Mutating a nanobody against the UPF0102 protein LY60_00776

The target, UPF0102 protein LY60_00776 from Bacillota, had this sequence: MDHKNKGYEYEKIAEKYLMENNFIVKHKNFLCRLGEIDIIAEKDGVTHFIEVKGRINTKNGYPREAVTPYKQRRIISAAKYYLMQIGRDDIFCQFDVVEIIKEENSINIVENAFWLSS

The starting nanobody, numbered sequentially along its chain, was: QVQLQESGGGLVQAGGSLRLSCAASGTISSSRLMGWYRQAPGKERELVAGILSSGSTFYADSVKGRFTISRDNAKNTVYLQMNSLKPEDTAVYYCAVDNSEDLDSPRLDLYWGQGTQVTVSS

Folding the sequences together gives this model.
Amino acid sequence: MDHKNKGYEYEKIAEKYLMENNFIVKHKNFLCRLGEIDIIAEKDGVTHFIEVKGRINTKNGYPREAVTPYKQRRIISAAKYYLMQIGRDDIFCQFDVVEIIKEENSINIVENAFWLSS
Amino acid sequence: QVQLQESGGGLVQAGGSLRLSCAASGTISSSRLMGWYRQAPGKERELVAGILSSGSTFYADSVKGRFTISRDNAKNTVYLQMNSLKPEDTAVYYCAVDNSEDLDSPRLDLYWGQGTQVTVSS
Repeated sequence: MDHKNKGYEYEKIAEKYLMENNFIVKHKNFLCRLGEIDIIAEKDGVTHFIEVKGRINTKNGYPREAVTPYKQRRIISAAKYYLMQIGRDDIFCQFDVVEIIKEENSINIVENAFWLSS
Repeated sequence: QVQLQESGGGLVQAGGSLRLSCAASGTISSSRLMGWYRQAPGKERELVAGILSSGSTFYADSVKGRFTISRDNAKNTVYLQMNSLKPEDTAVYYCAVDNSEDLDSPRLDLYWGQGTQVTVSS
């Protein structure tokens, strides 16, 4: 609800950060029946599937807190669908979290934050 | 290494049905991501349907509601039931299997079959 508008703002911040760090942003808000991915980007031949986590402050914990197993499965499912649509034989990928704490003006990327568990 | 053998292609009139099979052999887990692609003359190979290691399925918009992918894990075989076939479904259909380990390898590494021709006459 309220998080929807804040989520859009955080995704814009994350996109800018990624571009400043030499990522090529391929998609924002990639949606399919299997799930959704906030940002898909490429850097150095690797495809990054990125979840954006943001908070105004740290009162309710840090954004780097684990993406739930349910959310992980949906992101991984959408990612595999995306990779299959490309249809190349050998595509390397990773799953990252971009953390944003607005009142601290902090933004960090947690690389390889999760993999498919089952 | 993985070997894939497609079967079930052929000539069929529009509105008809075909069932493609793809048997995977060699060193392969029964829970791998598998899918069907097709390539019409002069066009790029395109994804038709896939089935994830979890069992979740997905389809290209052009075949949704008409095609159904399924898997027999005991036989390492994936099927594509194609109903209400149209002339634009004419293509060589390829089976693909992800040769990477889903949990231990953050990549997609597709191995391909030799393909089976599907021809839909008007």

All structures and effects described here are model-based predictions, untested by experiment.

Predicted binding after M34S/F58I/L103I was worse than that of the starting design, and the mutant could not be placed reliably on the target. The binder's F58, in CDR2, had packed against target L34, Y81 and M84, whereas its M34 and L103 only grazed the surface. Loss of the aromatic ring was a plausible cause, though it was not tested alone.

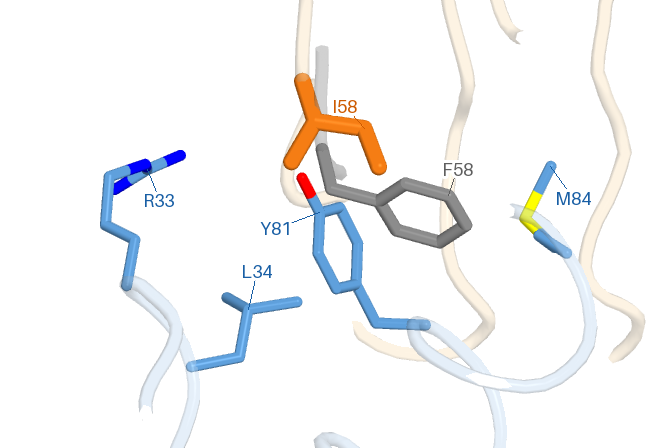
F58I near target R33, L34, Y81 and M84, with the old side chain gray, the new one orange and target residues blue. Here and below, any dashes link polar atoms that lie close in one sampled model; the text counts only contacts that most of the models share.

Given F58L/Y59N/R107N, the model expected diminished binding and settled on no clear pose. Besides removing the same ring, this mutant replaced R107 in CDR3, which had formed a salt bridge with target D90 and lain against F92. Asparagine has neither the charge nor the reach for that role.

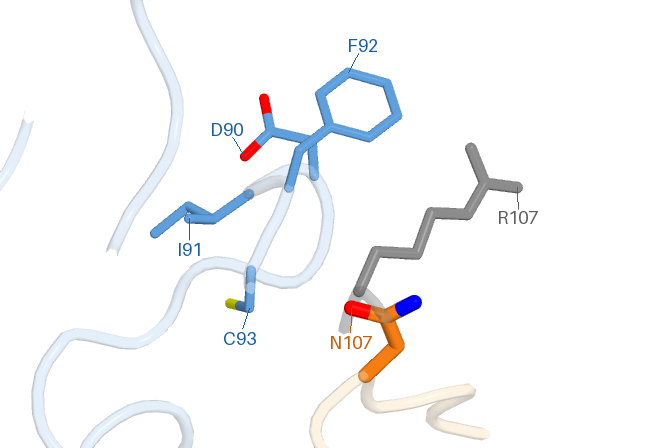
R107N near target D90, I91, F92 and C93.

Put simply, L52V/S53D/L103R/R107H was predicted to make the binder stick less tightly, again with an uncertain pose. Valine shortened a side chain that had rested on target S77, and histidine, being mostly neutral, was probably a poor partner for target D90. The binder's S53 and L103 had made little or no contact.

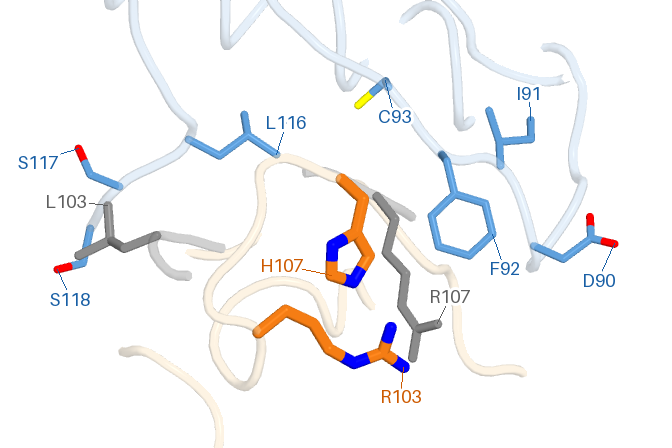
R107H and L103R near target D90 to C93 and L116 to S118.

With L52Y/S54N/D109R in place, the modelled target was engaged better than by the starting design, and this mutant became the current lead. In CDR2, Y52 packed against target L34 and S77 and hydrogen-bonded to the S77 backbone, while N54 brushed L34. In CDR3, D109 had sat close to the like-charged target D90; arginine packed against it instead, presumably relieving repulsion. The pose shifted, bringing the binder's L108 onto target F49 and A79 at the cost of a hydrogen bond from the R107 backbone to target K80. The three mutations could not be credited separately.

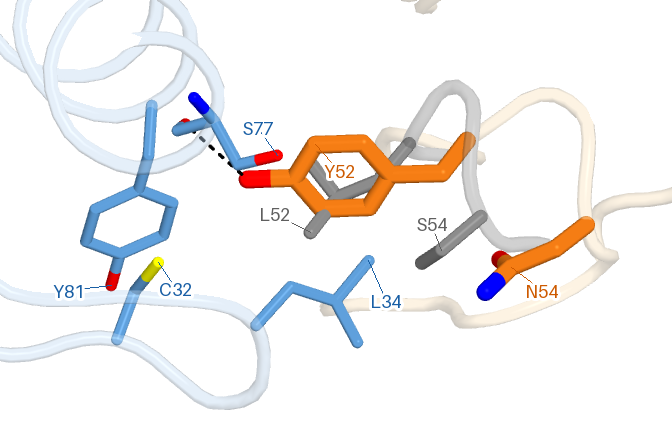
L52Y and S54N near target C32, L34, S77 and Y81, with the old binder laid onto the new pose.

Predicted binding by the F58H/R109Y mutant trailed far behind that of the current lead, and no dependable pose emerged. Histidine put a more polar ring where F58 had met target Y81 and M84, and tyrosine removed the positive charge beside target D90. Either change could have been responsible.

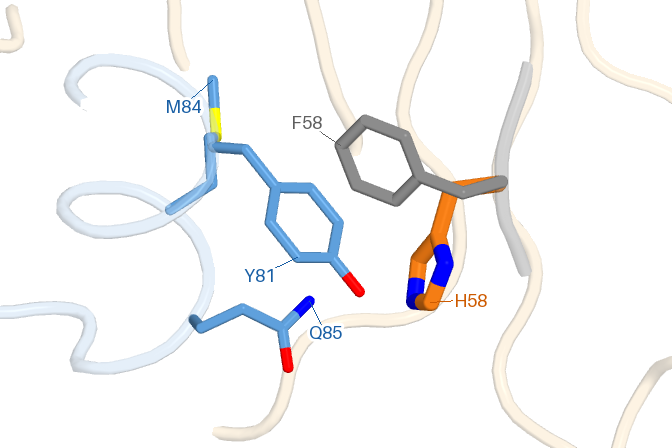
F58H near target Y81, M84 and Q85, with the mutant laid onto the earlier design's pose.

Computed binding after S56W/E101Q/R109N was far worse than that of the current lead, with no clear placement. The binder's small S56 had fitted against target L34, where tryptophan may have been too bulky, and the arginine next to target D90 was again lost. E101 had made no lasting contact.

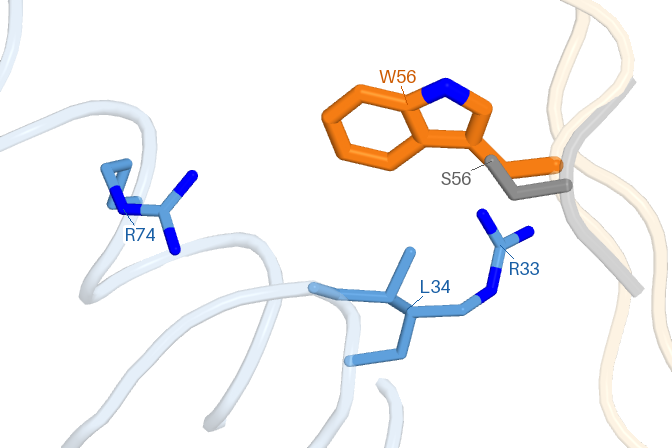
S56W near target R33, L34 and R74.

Given S31Q/S100A, the model expected essentially unaltered binding, and the current lead was kept. The hydrogen bond from the binder's residue 31 backbone to target K80 gave way to a glancing contact, A100 stayed peripheral, and the binder's L103 came to rest on target L116. These small changes may have offset one another.

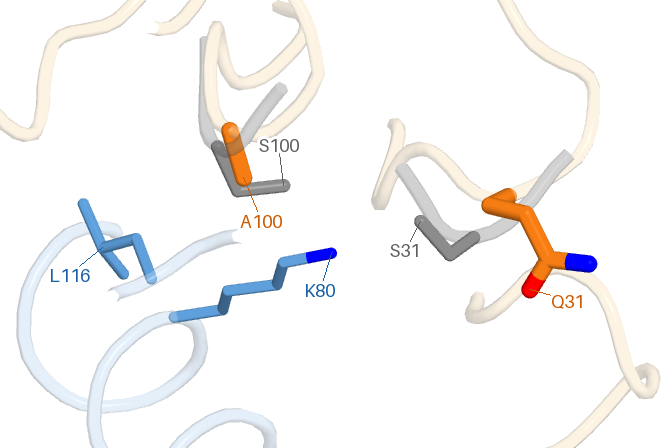
S100A and S31Q near target K80 and L116.

S100T/E101G/L110P was predicted to make the binder stick far less tightly, and left its pose unresolved. The binder's L110 had packed on target L83, M84 and G87 and formed a backbone-to-backbone hydrogen bond with D89. Proline lacks an amide hydrogen and constrains the chain, so it seemed the likeliest cause; the other two positions had hardly met the target.

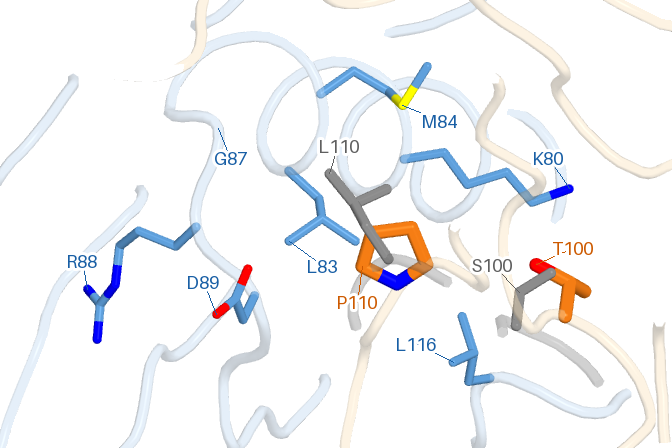
L110P and S100T near target K80, L83, M84, G87 to D89 and L116.

With L33A/P106N in place, the target was predicted to be engaged better, and this mutant became the current lead. In CDR1, A33 kept contact with target M84 but no longer reached K80. N106 retained the backbone hydrogen bond that proline had made with target C93. The binder's Y52 gave up its bond to target S77 and moved onto Y81 and M84, which F58 ceased to pack against. The contacts did not clearly explain the gain.

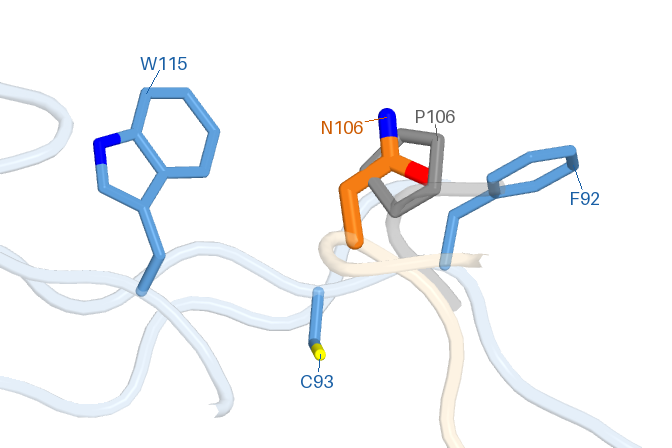
P106N near target F92, C93 and W115.

Predicted binding by the S29L/A33L/S100T/D102E mutant surpassed that of the current lead, which it replaced. The restored L33 spanned target K80, Y81 and M84, where alanine had reached only M84. The binder's Y52 left M84, gaining contacts with target C32 and R33 and a hydrogen bond to the R33 backbone, while framework R45 lost a salt bridge to target D89. Since L29, T100 and E102 made little or no contact, fuller packing at positions 33 and 52 was a reasonable, if unproven, explanation.

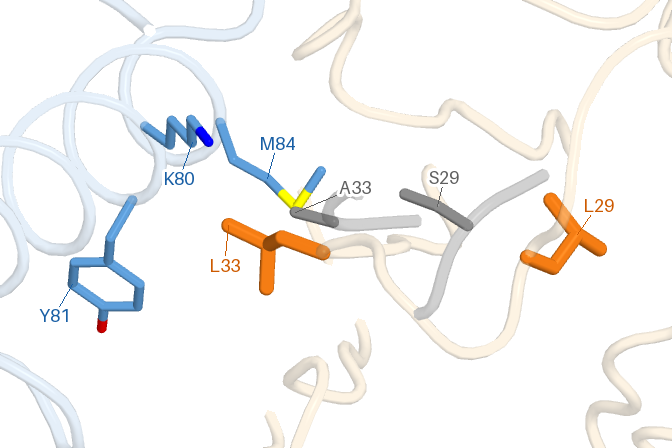
A33L and S29L near target K80, Y81 and M84.

Modelled binding after S56N/T100V/S105D/N106S was worse than that of the current lead. D105 added hydrogen bonds to target S117, S106 kept the backbone bond to target C93, and R109 gained a salt bridge to target D90. However, N56 only skimmed target R33, on which serine had packed, and framework W112 lost contact with target G87. The added polar contacts apparently did not compensate.

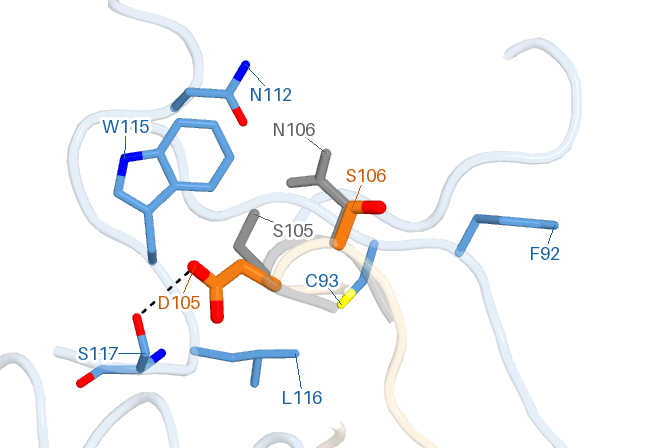
N106S and S105D near target F92, C93, N112 and W115 to S117.

Given L33T/G35E/S105D/L108I, the model expected diminished binding. E35 formed a salt bridge with target K80, but T33 surrendered leucine's packing and D105 left target W115. In a shifted pose, I108 lost target F49, A79 and L116 while meeting L83 and F95, and the framework's Y37 lost its hydrogen bond to the target M84 backbone. The new charge pair seemed a poor exchange for so much hydrophobic contact.

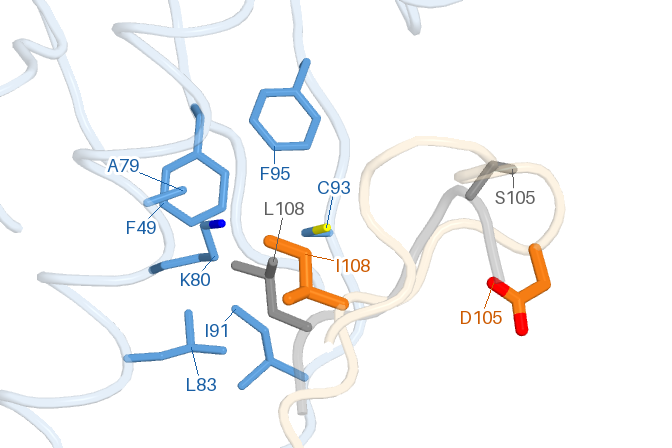
L108I and S105D near target F49, A79, K80, L83, I91, C93 and F95.

L33I/Y52L/N106P/R109D was predicted to make the binder stick far less tightly. I33 preserved leucine's contacts and P106 kept the backbone bond to target C93. L52, however, lost tyrosine's packing on target C32 and R33 along with its hydrogen bond, and D109 returned a negative charge to the vicinity of target D90. These two reversions were the more probable causes.

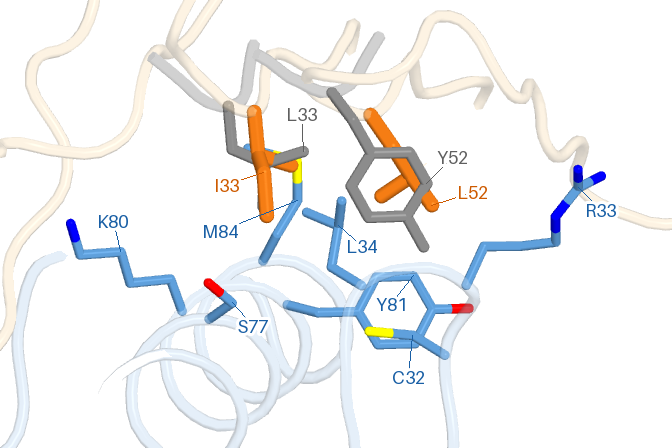
Y52L and L33I near target C32, R33, L34, S77, K80, Y81 and M84.

With L33F/N54S/R107K/L108T in place, the modelled target was engaged far worse than by the current lead, and no reliable pose was found. The binder's L108 had nestled among target F49, A79, I91, C93 and L116, a hydrophobic pocket ill suited to the smaller, polar threonine. Lysine kept the charge at 107 but not arginine's flat guanidinium group, and F33 may have crowded the target helix.

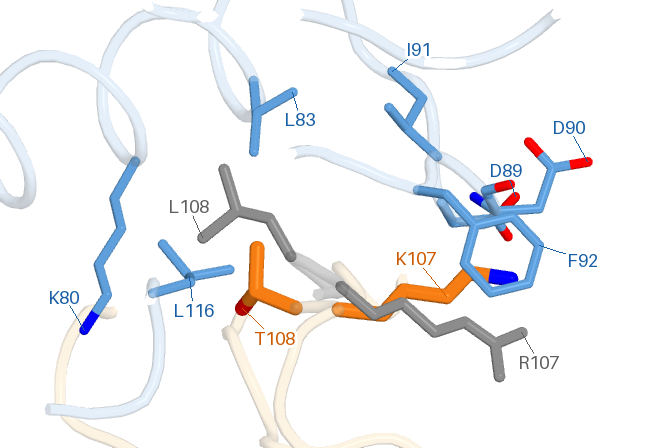
L108T and R107K near target K80, L83, D89 to F92 and L116.

Predicted binding by the N106R/L108I mutant trailed that of the current lead. Both residues kept their backbone hydrogen bonds, to target C93 and I91 respectively, and I108 retained leucine's partners while adding target K80 and L83. The binder's W112 lost contact with target G87, but the contacts otherwise offered little explanation.

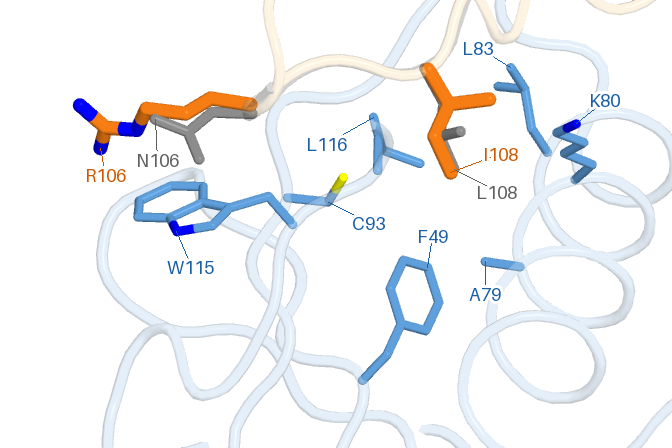
L108I and N106R near target F49, A79, K80, L83, C93, W115 and L116.

Computed binding after T100I/R107Y/L108I was far worse than that of the current lead. Y107 still lay on target F92 but could form no salt bridge with D90, although the binder's R109 took up one. I108 missed target F49 and A79, and Y52 lost its hold on target R33. New packing of I100 on target K80 and L116 apparently did not offset these losses.

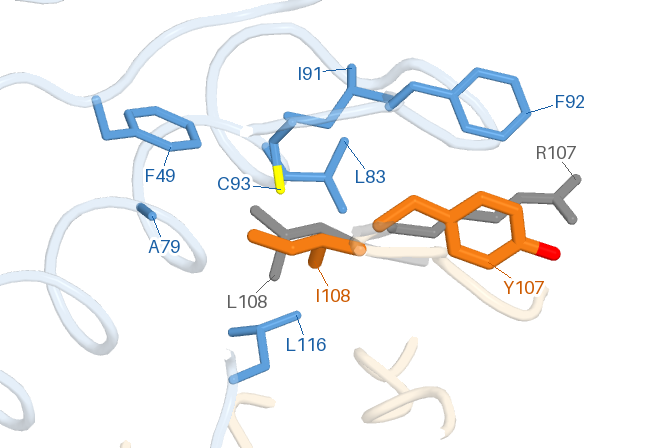
L108I and R107Y near target F49, A79, L83, I91 to C93 and L116.

Given D104A/S105A/L110R, the model expected greatly diminished binding. R110 kept the backbone bond to target D89 and added hydrogen bonds to the backbones of L83 and R88, but gave up leucine's packing on L83 and M84. A105 left target W115, A104 made no lasting contact, and the pose shifted. The result suggested that polar bonds were no substitute for nonpolar packing at 110.

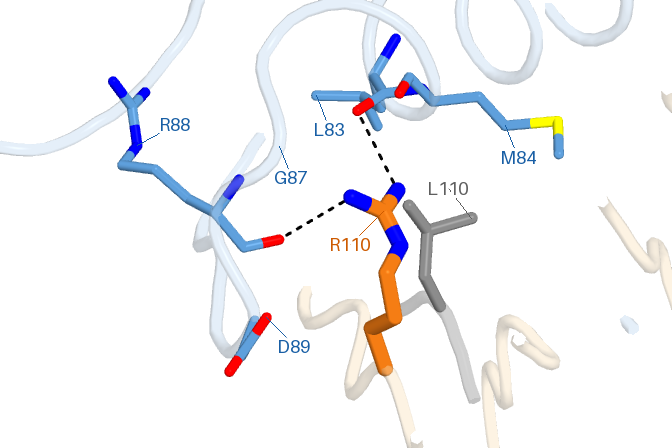
L110R near target L83, M84, G87, R88 and D89.

Y52R/E102L/L108T/R109L was predicted to make the binder stick far less tightly, with no trustworthy pose. It removed the tyrosine spanning target C32 to L34 and Y81, the leucine in the pocket by target F49, and the positive charge at 109 beside target D90. Any of these losses might have sufficed.

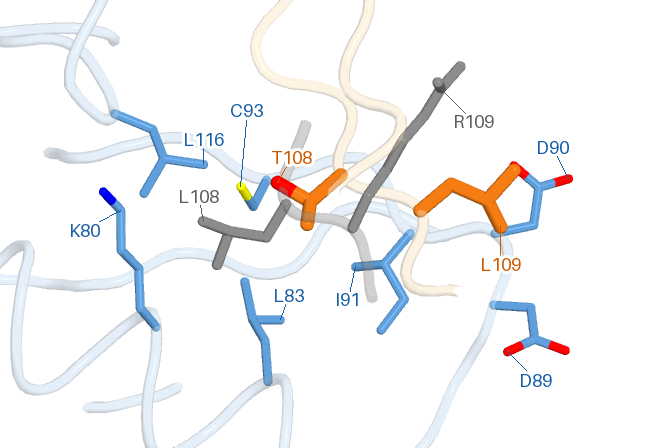
L108T and R109L near target K80, L83, D89 to I91, C93 and L116.

The best design overall was therefore the lead produced by S29L/A33L/S100T/D102E. It differed from the start by S29L/L52Y/S54N/S100T/D102E/P106N/D109R and was predicted to bind far better, with a confidently modelled interface. Its sequence was: QVQLQESGGGLVQAGGSLRLSCAASGTILSSRLMGWYRQAPGKERELVAGIYSNGSTFYADSVKGRFTISRDNAKNTVYLQMNSLKPEDTAVYYCAVDNTEELDSNRLRLYWGQGTQVTVSS

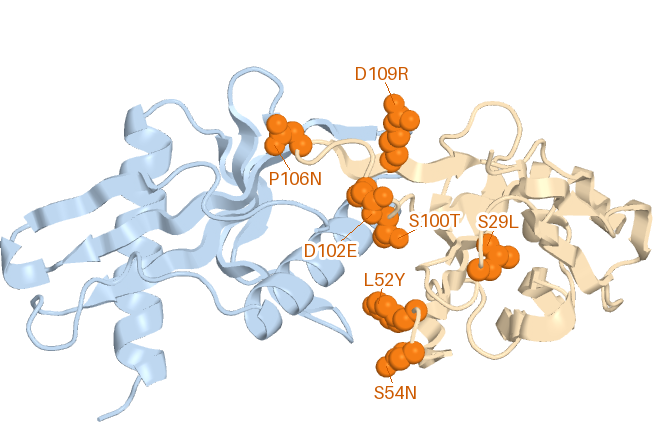
The final complex, with the target pale blue, the binder pale orange and side chains that differ from the start as orange spheres.

Taken together, the predictions favored a CDR3 whose residues 106, 108 and 110 paired backbone to backbone with target C93, I91 and D89. Along this stretch they favored leucine at 108 for the pocket by target F49 and A79, leucine at 110 against target L83 and M84, and arginines at 107 and 109 beside the acidic target D90. At 106 the backbone bond survived several side chains, with asparagine in the best design.

Against the target helix bearing K80, Y81 and M84, the predictions favored leucine at 33 and phenylalanine at 58, supported by framework Y37 and L47 and by a salt bridge from the binder's D98 to target K80. Tyrosine at 52 and a small serine at 56 suited the target surface around R33. Although mutations were always tested in combination, the results argued against a negative charge at 109, loss of arginine at 107, β-branched residues at 108, proline or arginine at 110, and trading hydrophobic packing for additional polar bonds.